# An antibody Fv against a DUF1971 domain

An aspartate on a loop, flanked in sequence by nonpolar residues, is the landmark of this site on the DUF1971 domain-containing protein from Alphaproteobacteria. All structures and binding outcomes described here were computed, not measured.

Target sequence: MAATLPEPVKKYAESPIFTEQTVPKKLTREHDTKPGVWGRLIVLKGELDFVIPGLPAITDRIDIHAPAIIEPTVLHYLVLDGPVTFKIEFLK

Starting antibody Fv: VH: EVKLQESGGGLVQPGGSLKLSCATSGFDFSSYNMYWVRQTPEKRLEWVAYINWNGEDTYYPDTVKGRFTISRDNAKNTLYLQMSRLKSEDTAMYYCARFRRVRPEGYWGQGTTVTVSS VL: DIVLTQSPSSLSASLGDTITITCHASQNVYDFVSWYQQKPGNIPKLLIYKASNLKTGVPSRFSGSGSGTGFTLTISSLQPEDIATYYCQQGFEKPLTFGGGTKLEIK

Antibody residues carry the prefix H: or L: for the heavy or light chain, and target residues carry none. Numbering is sequential along each chain.

In the starting model that aspartate, D81, lay against H:R100 and H:R101 of CDR-H3. H:R100 also paired with E47, H:R103 paired with E47 and D49, and H:V102 rested on D49, T59 and V79. Elsewhere, H:W53 met E20 and P83, while the light chain reached R29, E30, Y77 and V79. Each candidate was made from and compared with the best design so far, called the reference.

## 1. H:S31T/H:R101K/H:E105D

The swaps H:S31T/H:R101K/H:E105D were predicted to improve binding. In CDR-H1, serine had only grazed G82 and P83, whereas threonine, with its extra methyl group, packed against the proline. H:K101 gave up arginine's salt bridge to D81, but kept the packing and backbone hydrogen bond there and added contact with V79. Neither acid at H:105 had a lasting target contact. Better nonpolar packing may explain the gain, though no swap was tested alone. This candidate became the reference.

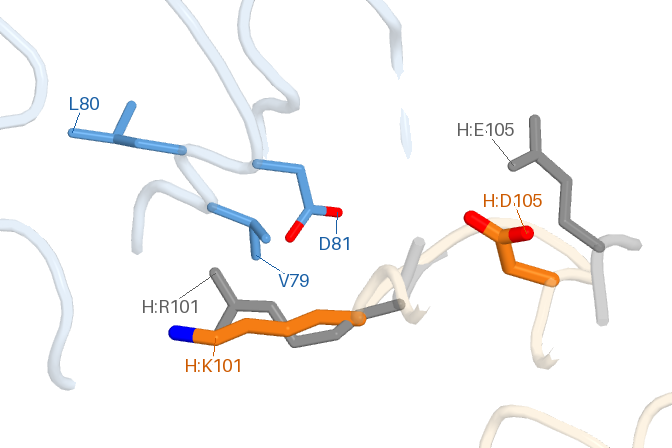
H:R101K and H:E105D, with old side chains in gray, new ones in orange, and target residues V79, L80 and D81 in blue. Throughout, dashed lines are the polar contacts of just the one model drawn; only those that persist from model to model count as bonds in the text.

## 2. H:N33G/H:K101Y/L:F32Y

With H:N33G/H:K101Y/L:F32Y, computed binding went down sharply. The complex could not be modelled reliably, leaving only the old contacts as evidence. H:N33 had brushed D81, H:K101 had lain along V79 and D81, and L:F32 in CDR-L1 had covered Y77 and V79. A rigid ring may fit poorly where a flexible lysine lay, and glycine may have loosened CDR-H1. The reference was retained.

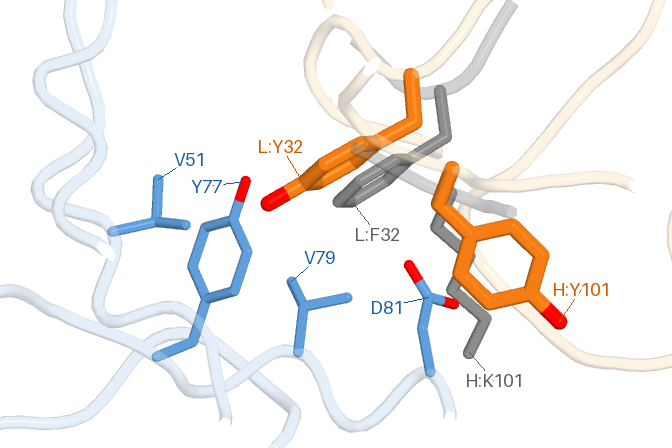
L:F32Y and H:K101Y laid onto the reference pose, with target residues V51, Y77, V79 and D81.

## 3. H:E56V/H:V102F/H:R103G

The candidate carrying H:E56V/H:V102F/H:R103G was far inferior by the score and was discarded. It had no dependable pose. In the reference, H:V102 sat against D49 and V79, H:R103 formed a salt bridge with D49, and H:E56 only skimmed Q21. Glycine cannot supply that bridge, and phenylalanine may have been too bulky for the space valine occupied.

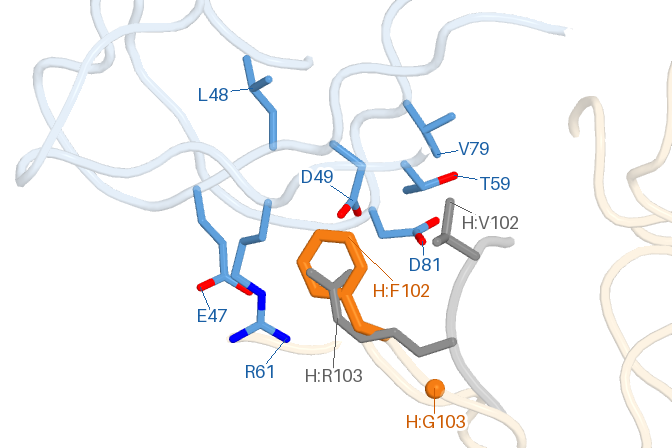
H:V102F and H:R103G placed on the reference pose, with target residues including E47, D49, R61 and V79.

## 4. H:W53G/H:E56D/L:K50L

Predicted binding was greatly reduced by H:W53G/H:E56D/L:K50L, and the antibody's placement became uncertain. H:W53 in CDR-H2 had hydrogen-bonded to E20 and packed against E20 and P83. The other positions were peripheral, with H:E56 near Q21 and L:K50 near T59 and Y77. Losing the indole, which offers both a broad face and a hydrogen-bond donor, is the likeliest cause, although it was not isolated. The reference stood.

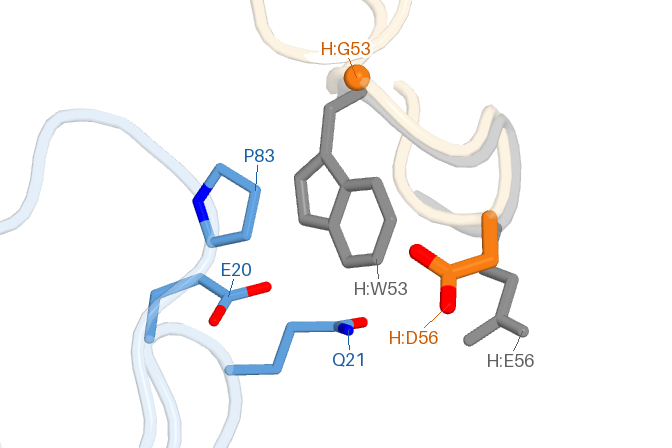
H:W53G and H:E56D overlaid on the reference pose, with target residues E20, Q21 and P83.

## 5. H:R100N/H:R103K/L:F32Q

Together, H:R100N/H:R103K/L:F32Q were predicted to impair binding severely. No convincing complex emerged, and the swaps were dropped. H:R100 had paired with E47 and leaned on D81, a role that short, neutral asparagine would struggle to fill. Lysine at H:103 preserved the charge that had faced D49, but not arginine's flat guanidinium group, which matches a carboxylate well. Glutamine put a polar amide where L:F32 had met Y77 and V79. Any of these could have contributed.

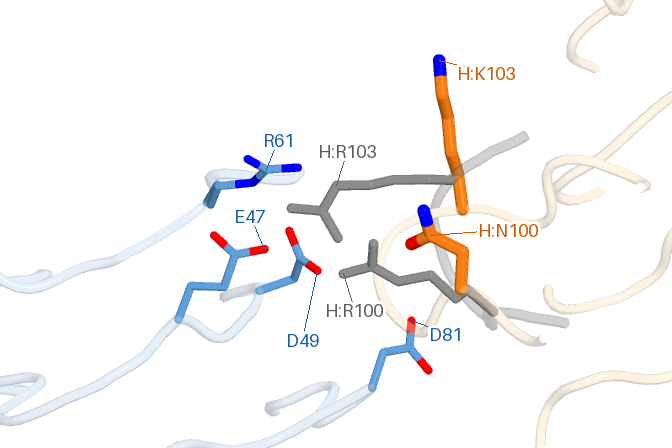
H:R103K and H:R100N set on the reference pose, with target residues E47, D49, R61 and D81.

## 6. H:N54V/H:R100Y/L:F92I

The Fv with H:N54V/H:R100Y/L:F92I was predicted to bind far worse, so the reference stayed. Its bound position was unresolved. Tyrosine is large, but it lacks the charge with which H:R100 had engaged E47, suggesting that bulk is no substitute there. The candidate also lost the ring of L:F92 in CDR-L3, which had lain against R29, and aromatic faces are good partners for arginine. H:N54 had made only glancing contact with Q21.

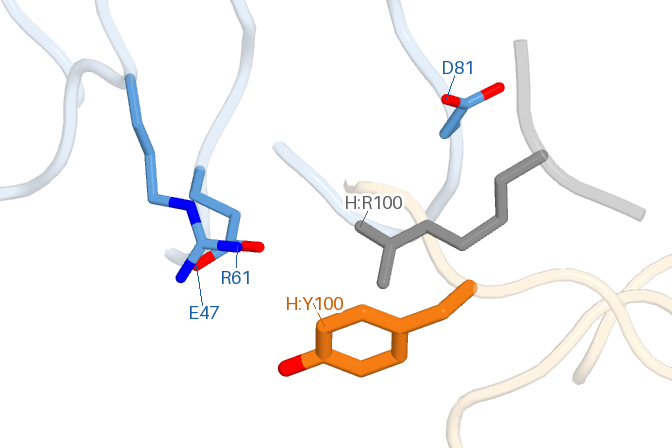
H:R100Y laid onto the reference pose, with target residues E47, R61 and D81.

## 7. H:T31I/H:R100N/L:Y30F

Computed binding went down steeply after H:T31I/H:R100N/L:Y30F, which gave no trustworthy pose and were not kept. Asparagine again removed the charge facing E47. L:Y30 had packed against E30 and Y77 and hydrogen-bonded to the E30 backbone, and phenylalanine has no hydroxyl for such a bond. Isoleucine enlarged the side chain beside P83, but its effect could not be separated from the others.

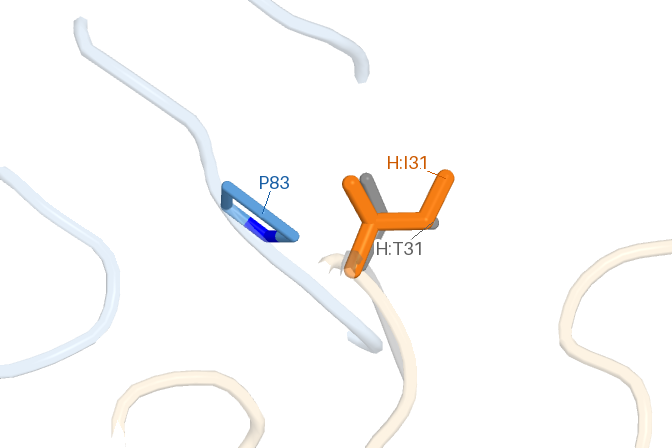
H:T31I placed on the reference pose, with target residue P83.

## 8. H:R100N/L:Y30W/L:F32Y

The combination H:R100N/L:Y30W/L:F32Y was much inferior by the score and was set aside. Its contacts could not be assigned with confidence. Both CDR-L1 positions stayed aromatic, but larger side chains may have crowded E30, Y77 and V79. H:R100N had now accompanied a large loss with different partner swaps each time, which implicated the arginine without proving it responsible.

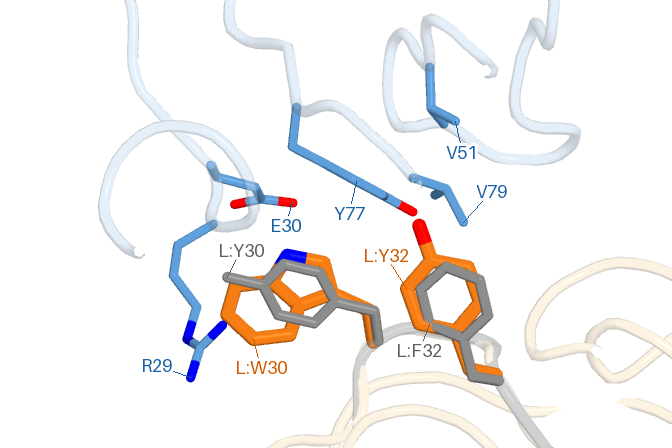
L:F32Y and L:Y30W overlaid on the reference pose, with target residues R29, E30, V51, Y77 and V79.

## 9. H:E56D/L:F32I/L:N53S

With H:E56D/L:F32I/L:N53S, computed binding went up. The shorter H:D56 hydrogen-bonded to Q21, which glutamate had hardly touched. L:I32 made only light contact with Y77 and V79, so the close packing of phenylalanine was apparently dispensable. Position L:53 in CDR-L2 had no persistent contact before or after. The new hydrogen bond is a plausible contributor, but the gain belongs to the set, which was carried forward as the reference.

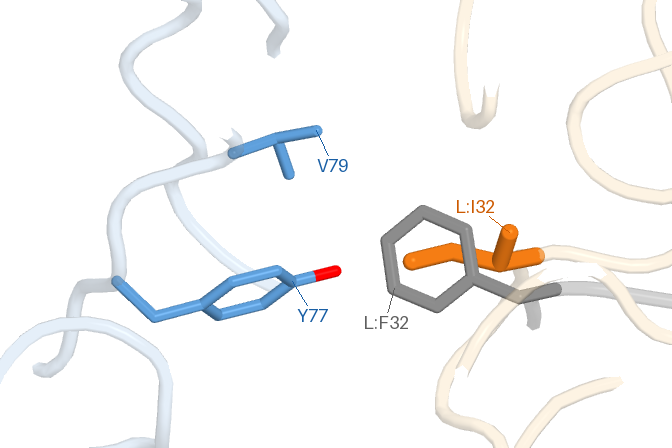
L:F32I with target residues Y77 and V79.

## 10. H:R100K/H:V102T/H:R103S

The swaps H:R100K/H:V102T/H:R103S were predicted to impair binding and were not adopted. H:K100 hydrogen-bonded to the D81 backbone instead of pairing with E47. H:T102 kept the packing on V79 and hydrogen-bonded to D49, but no longer rested on T59. H:S103 made no lasting contact where arginine had bridged to E47 and D49. Although H:W53 gained packing on E20, the new contacts seemingly could not repay the lost charge pairs.

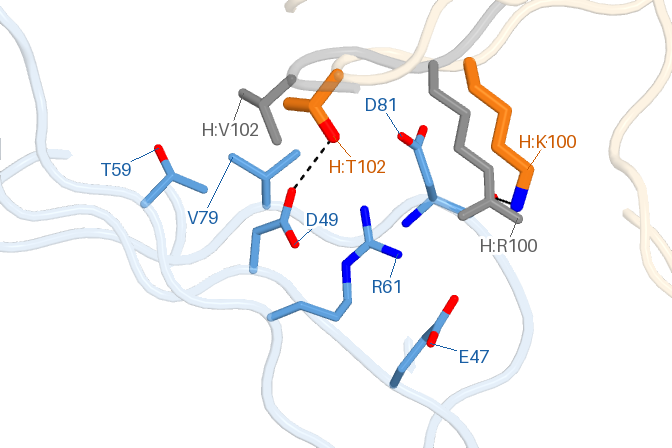
H:V102T and H:R100K with target residues E47, D49, T59, R61, V79 and D81.

## 11. H:N33R/H:N54E/H:R103S

For H:N33R/H:N54E/H:R103S, predicted binding was strongly reduced. H:R33 gained a salt bridge to D81 and a hydrogen bond to the backbone of target residue L80, and H:W53 and H:V102 also added contacts with D81. However, H:S103 let go of E47 and D49, H:R100 lost its own bridge to E47, and H:V102 left T59. H:E54 also brought a negative charge close to E20. That repulsion and the abandoned acids probably outweighed the gains around D81. The reference was unchanged.

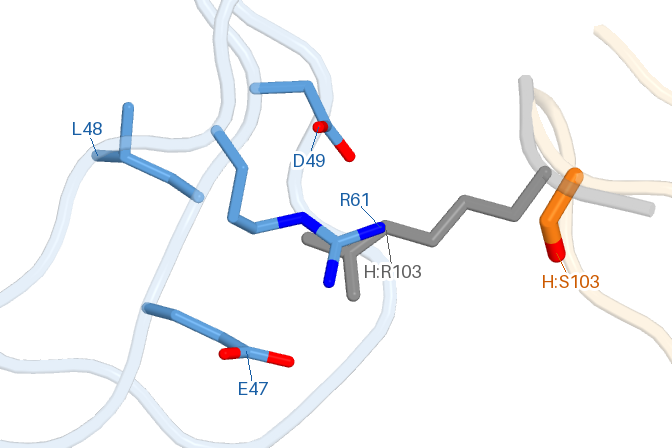
H:R103S with target residues E47, L48, D49 and R61.

## 12. H:R103L/L:K50R/L:E93D

The candidate with H:R103L/L:K50R/L:E93D was predicted to bind much worse and was rejected. The light-chain changes looked benign, since L:R50 hydrogen-bonded to T59 and L:D93 preserved the salt bridge to R29. Leucine at H:103 removed a positive charge from beside R61, but forfeited the bridges to E47 and D49. H:R100 now sat near R61 instead, and H:V102 lost its packing on T59. Pairing with the acids thus appeared to be worth the cost of a like-charged neighbour.

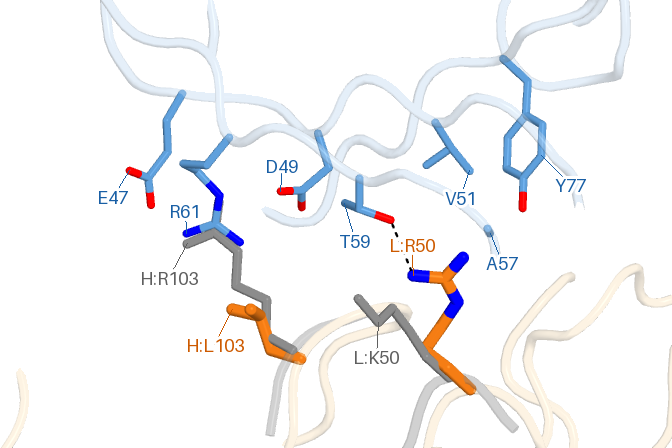
H:R103L and L:K50R with target residues including E47, D49, T59 and R61.

## 13. L:D31A/L:G91L/L:K94N

The combination L:D31A/L:G91L/L:K94N was superior by the score and became the reference. L:D31 had grazed A57 and Y77, and alanine grazed only Y77. Neither CDR-L3 position made steady contact with the target before or after, though the unchanged L:K50 gained a hydrogen bond to T59. The contacts of the swapped residues do not explain the gain, which may have come indirectly through loop shape or chain packing.

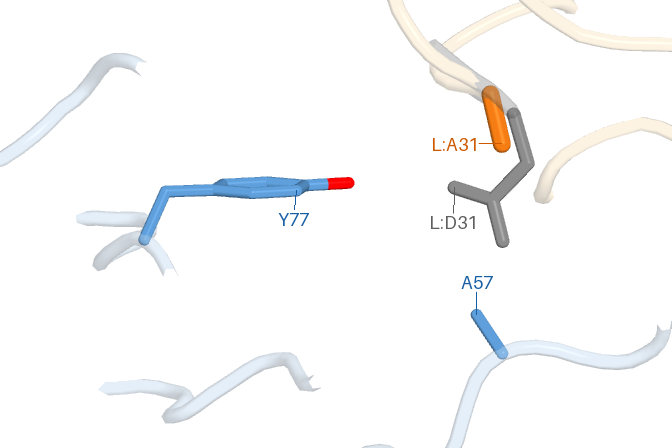
L:D31A with target residues A57 and Y77.

## 14. H:W53M/H:D56T/H:R103N

After H:W53M/H:D56T/H:R103N, computed binding went down. Methionine packed against E20, G82 and P83 but lacked tryptophan's hydrogen bond to E20. H:T56 and H:N52 hydrogen-bonded to Q21, which H:D56 only brushed in this reference. H:N103 left E47 and D49 to hydrogen-bond with D81, H:V102 likewise shifted from D49 to D81, and H:R100 lost its salt bridges to E47 and D81. Neutral hydrogen bonds again seemed a poor exchange for charge pairs, and the reference was kept.

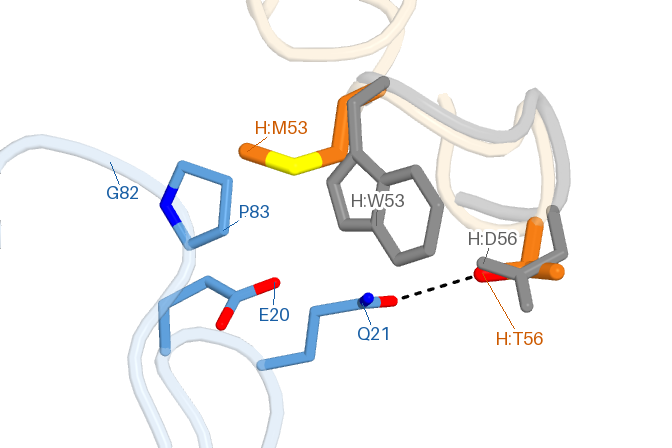
H:W53M and H:D56T, with the reference antibody laid onto the new pose, and target residues E20, Q21, G82 and P83.

## 15. H:V102Y/H:R103Y/L:F92R

The swaps H:V102Y/H:R103Y/L:F92R were predicted to impair binding greatly, and no reliable pose was found. Tyrosine at H:102 may have overfilled valine's place on D49, T59 and V79, while tyrosine at H:103 offered E47 and D49 no countercharge. At L:92, arginine replaced a ring that had lain against R29, inviting repulsion. None of these swaps was carried forward.

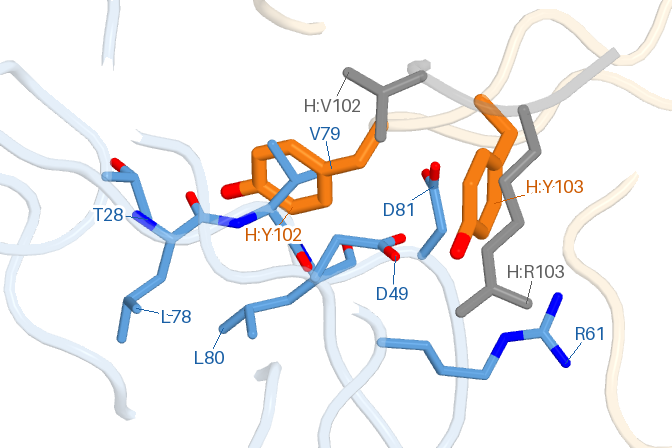
H:V102Y and H:R103Y set on the reference pose, with target residues including D49, R61, V79 and D81.

## The resulting design

Candidate 13 was the best overall, combining H:S31T/H:E56D/H:R101K/H:E105D with L:D31A/L:F32I/L:N53S/L:G91L/L:K94N. It was predicted to bind far better than the starting Fv, and its interface was modelled with moderate confidence.

Final sequence: VH: EVKLQESGGGLVQPGGSLKLSCATSGFDFSTYNMYWVRQTPEKRLEWVAYINWNGDDTYYPDTVKGRFTISRDNAKNTLYLQMSRLKSEDTAMYYCARFRKVRPDGYWGQGTTVTVSS VL: DIVLTQSPSSLSASLGDTITITCHASQNVYAIVSWYQQKPGNIPKLLIYKASSLKTGVPSRFSGSGSGTGFTLTISSLQPEDIATYYCQQLFENPLTFGGGTKLEIK

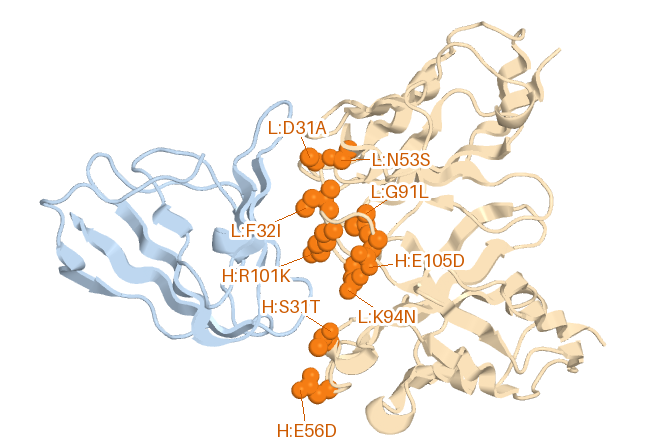
The whole final complex, with the target in pale blue, the antibody in pale orange, and side chains that differ from the start as orange spheres.

## What this target wants from a binder

The predictions favored a positively charged CDR-H3 spanning E47, D49 and D81. Arginines at H:100 and H:103 supplied the salt bridges, lysine at H:101 lay along V79 and D81, and a compact valine at H:102 fitted against D49, T59 and V79. Every candidate that replaced either arginine fared worse, even with lysine, although other swaps always came along.

Around this core, the favored design had threonine at H:31 against P83 and tryptophan at H:53 for both packing and a hydrogen bond to E20. In the light chain, L:Y30 bonded to the E30 backbone and L:K50 to T59, while aromatic L:F92 and acidic L:E93 shared R29. Position L:32 did not need a ring.

On the evidence of these grouped swaps, the predictions argued against aromatic side chains at H:100 through H:103, removal of the H:53 indole, and like charges beside E20 or R29. Extra contacts with D81 did not make up for leaving E47 and D49 unpaired. The predicted gains came from conservative or peripheral swaps that left H:R100, H:V102 and H:R103 in place.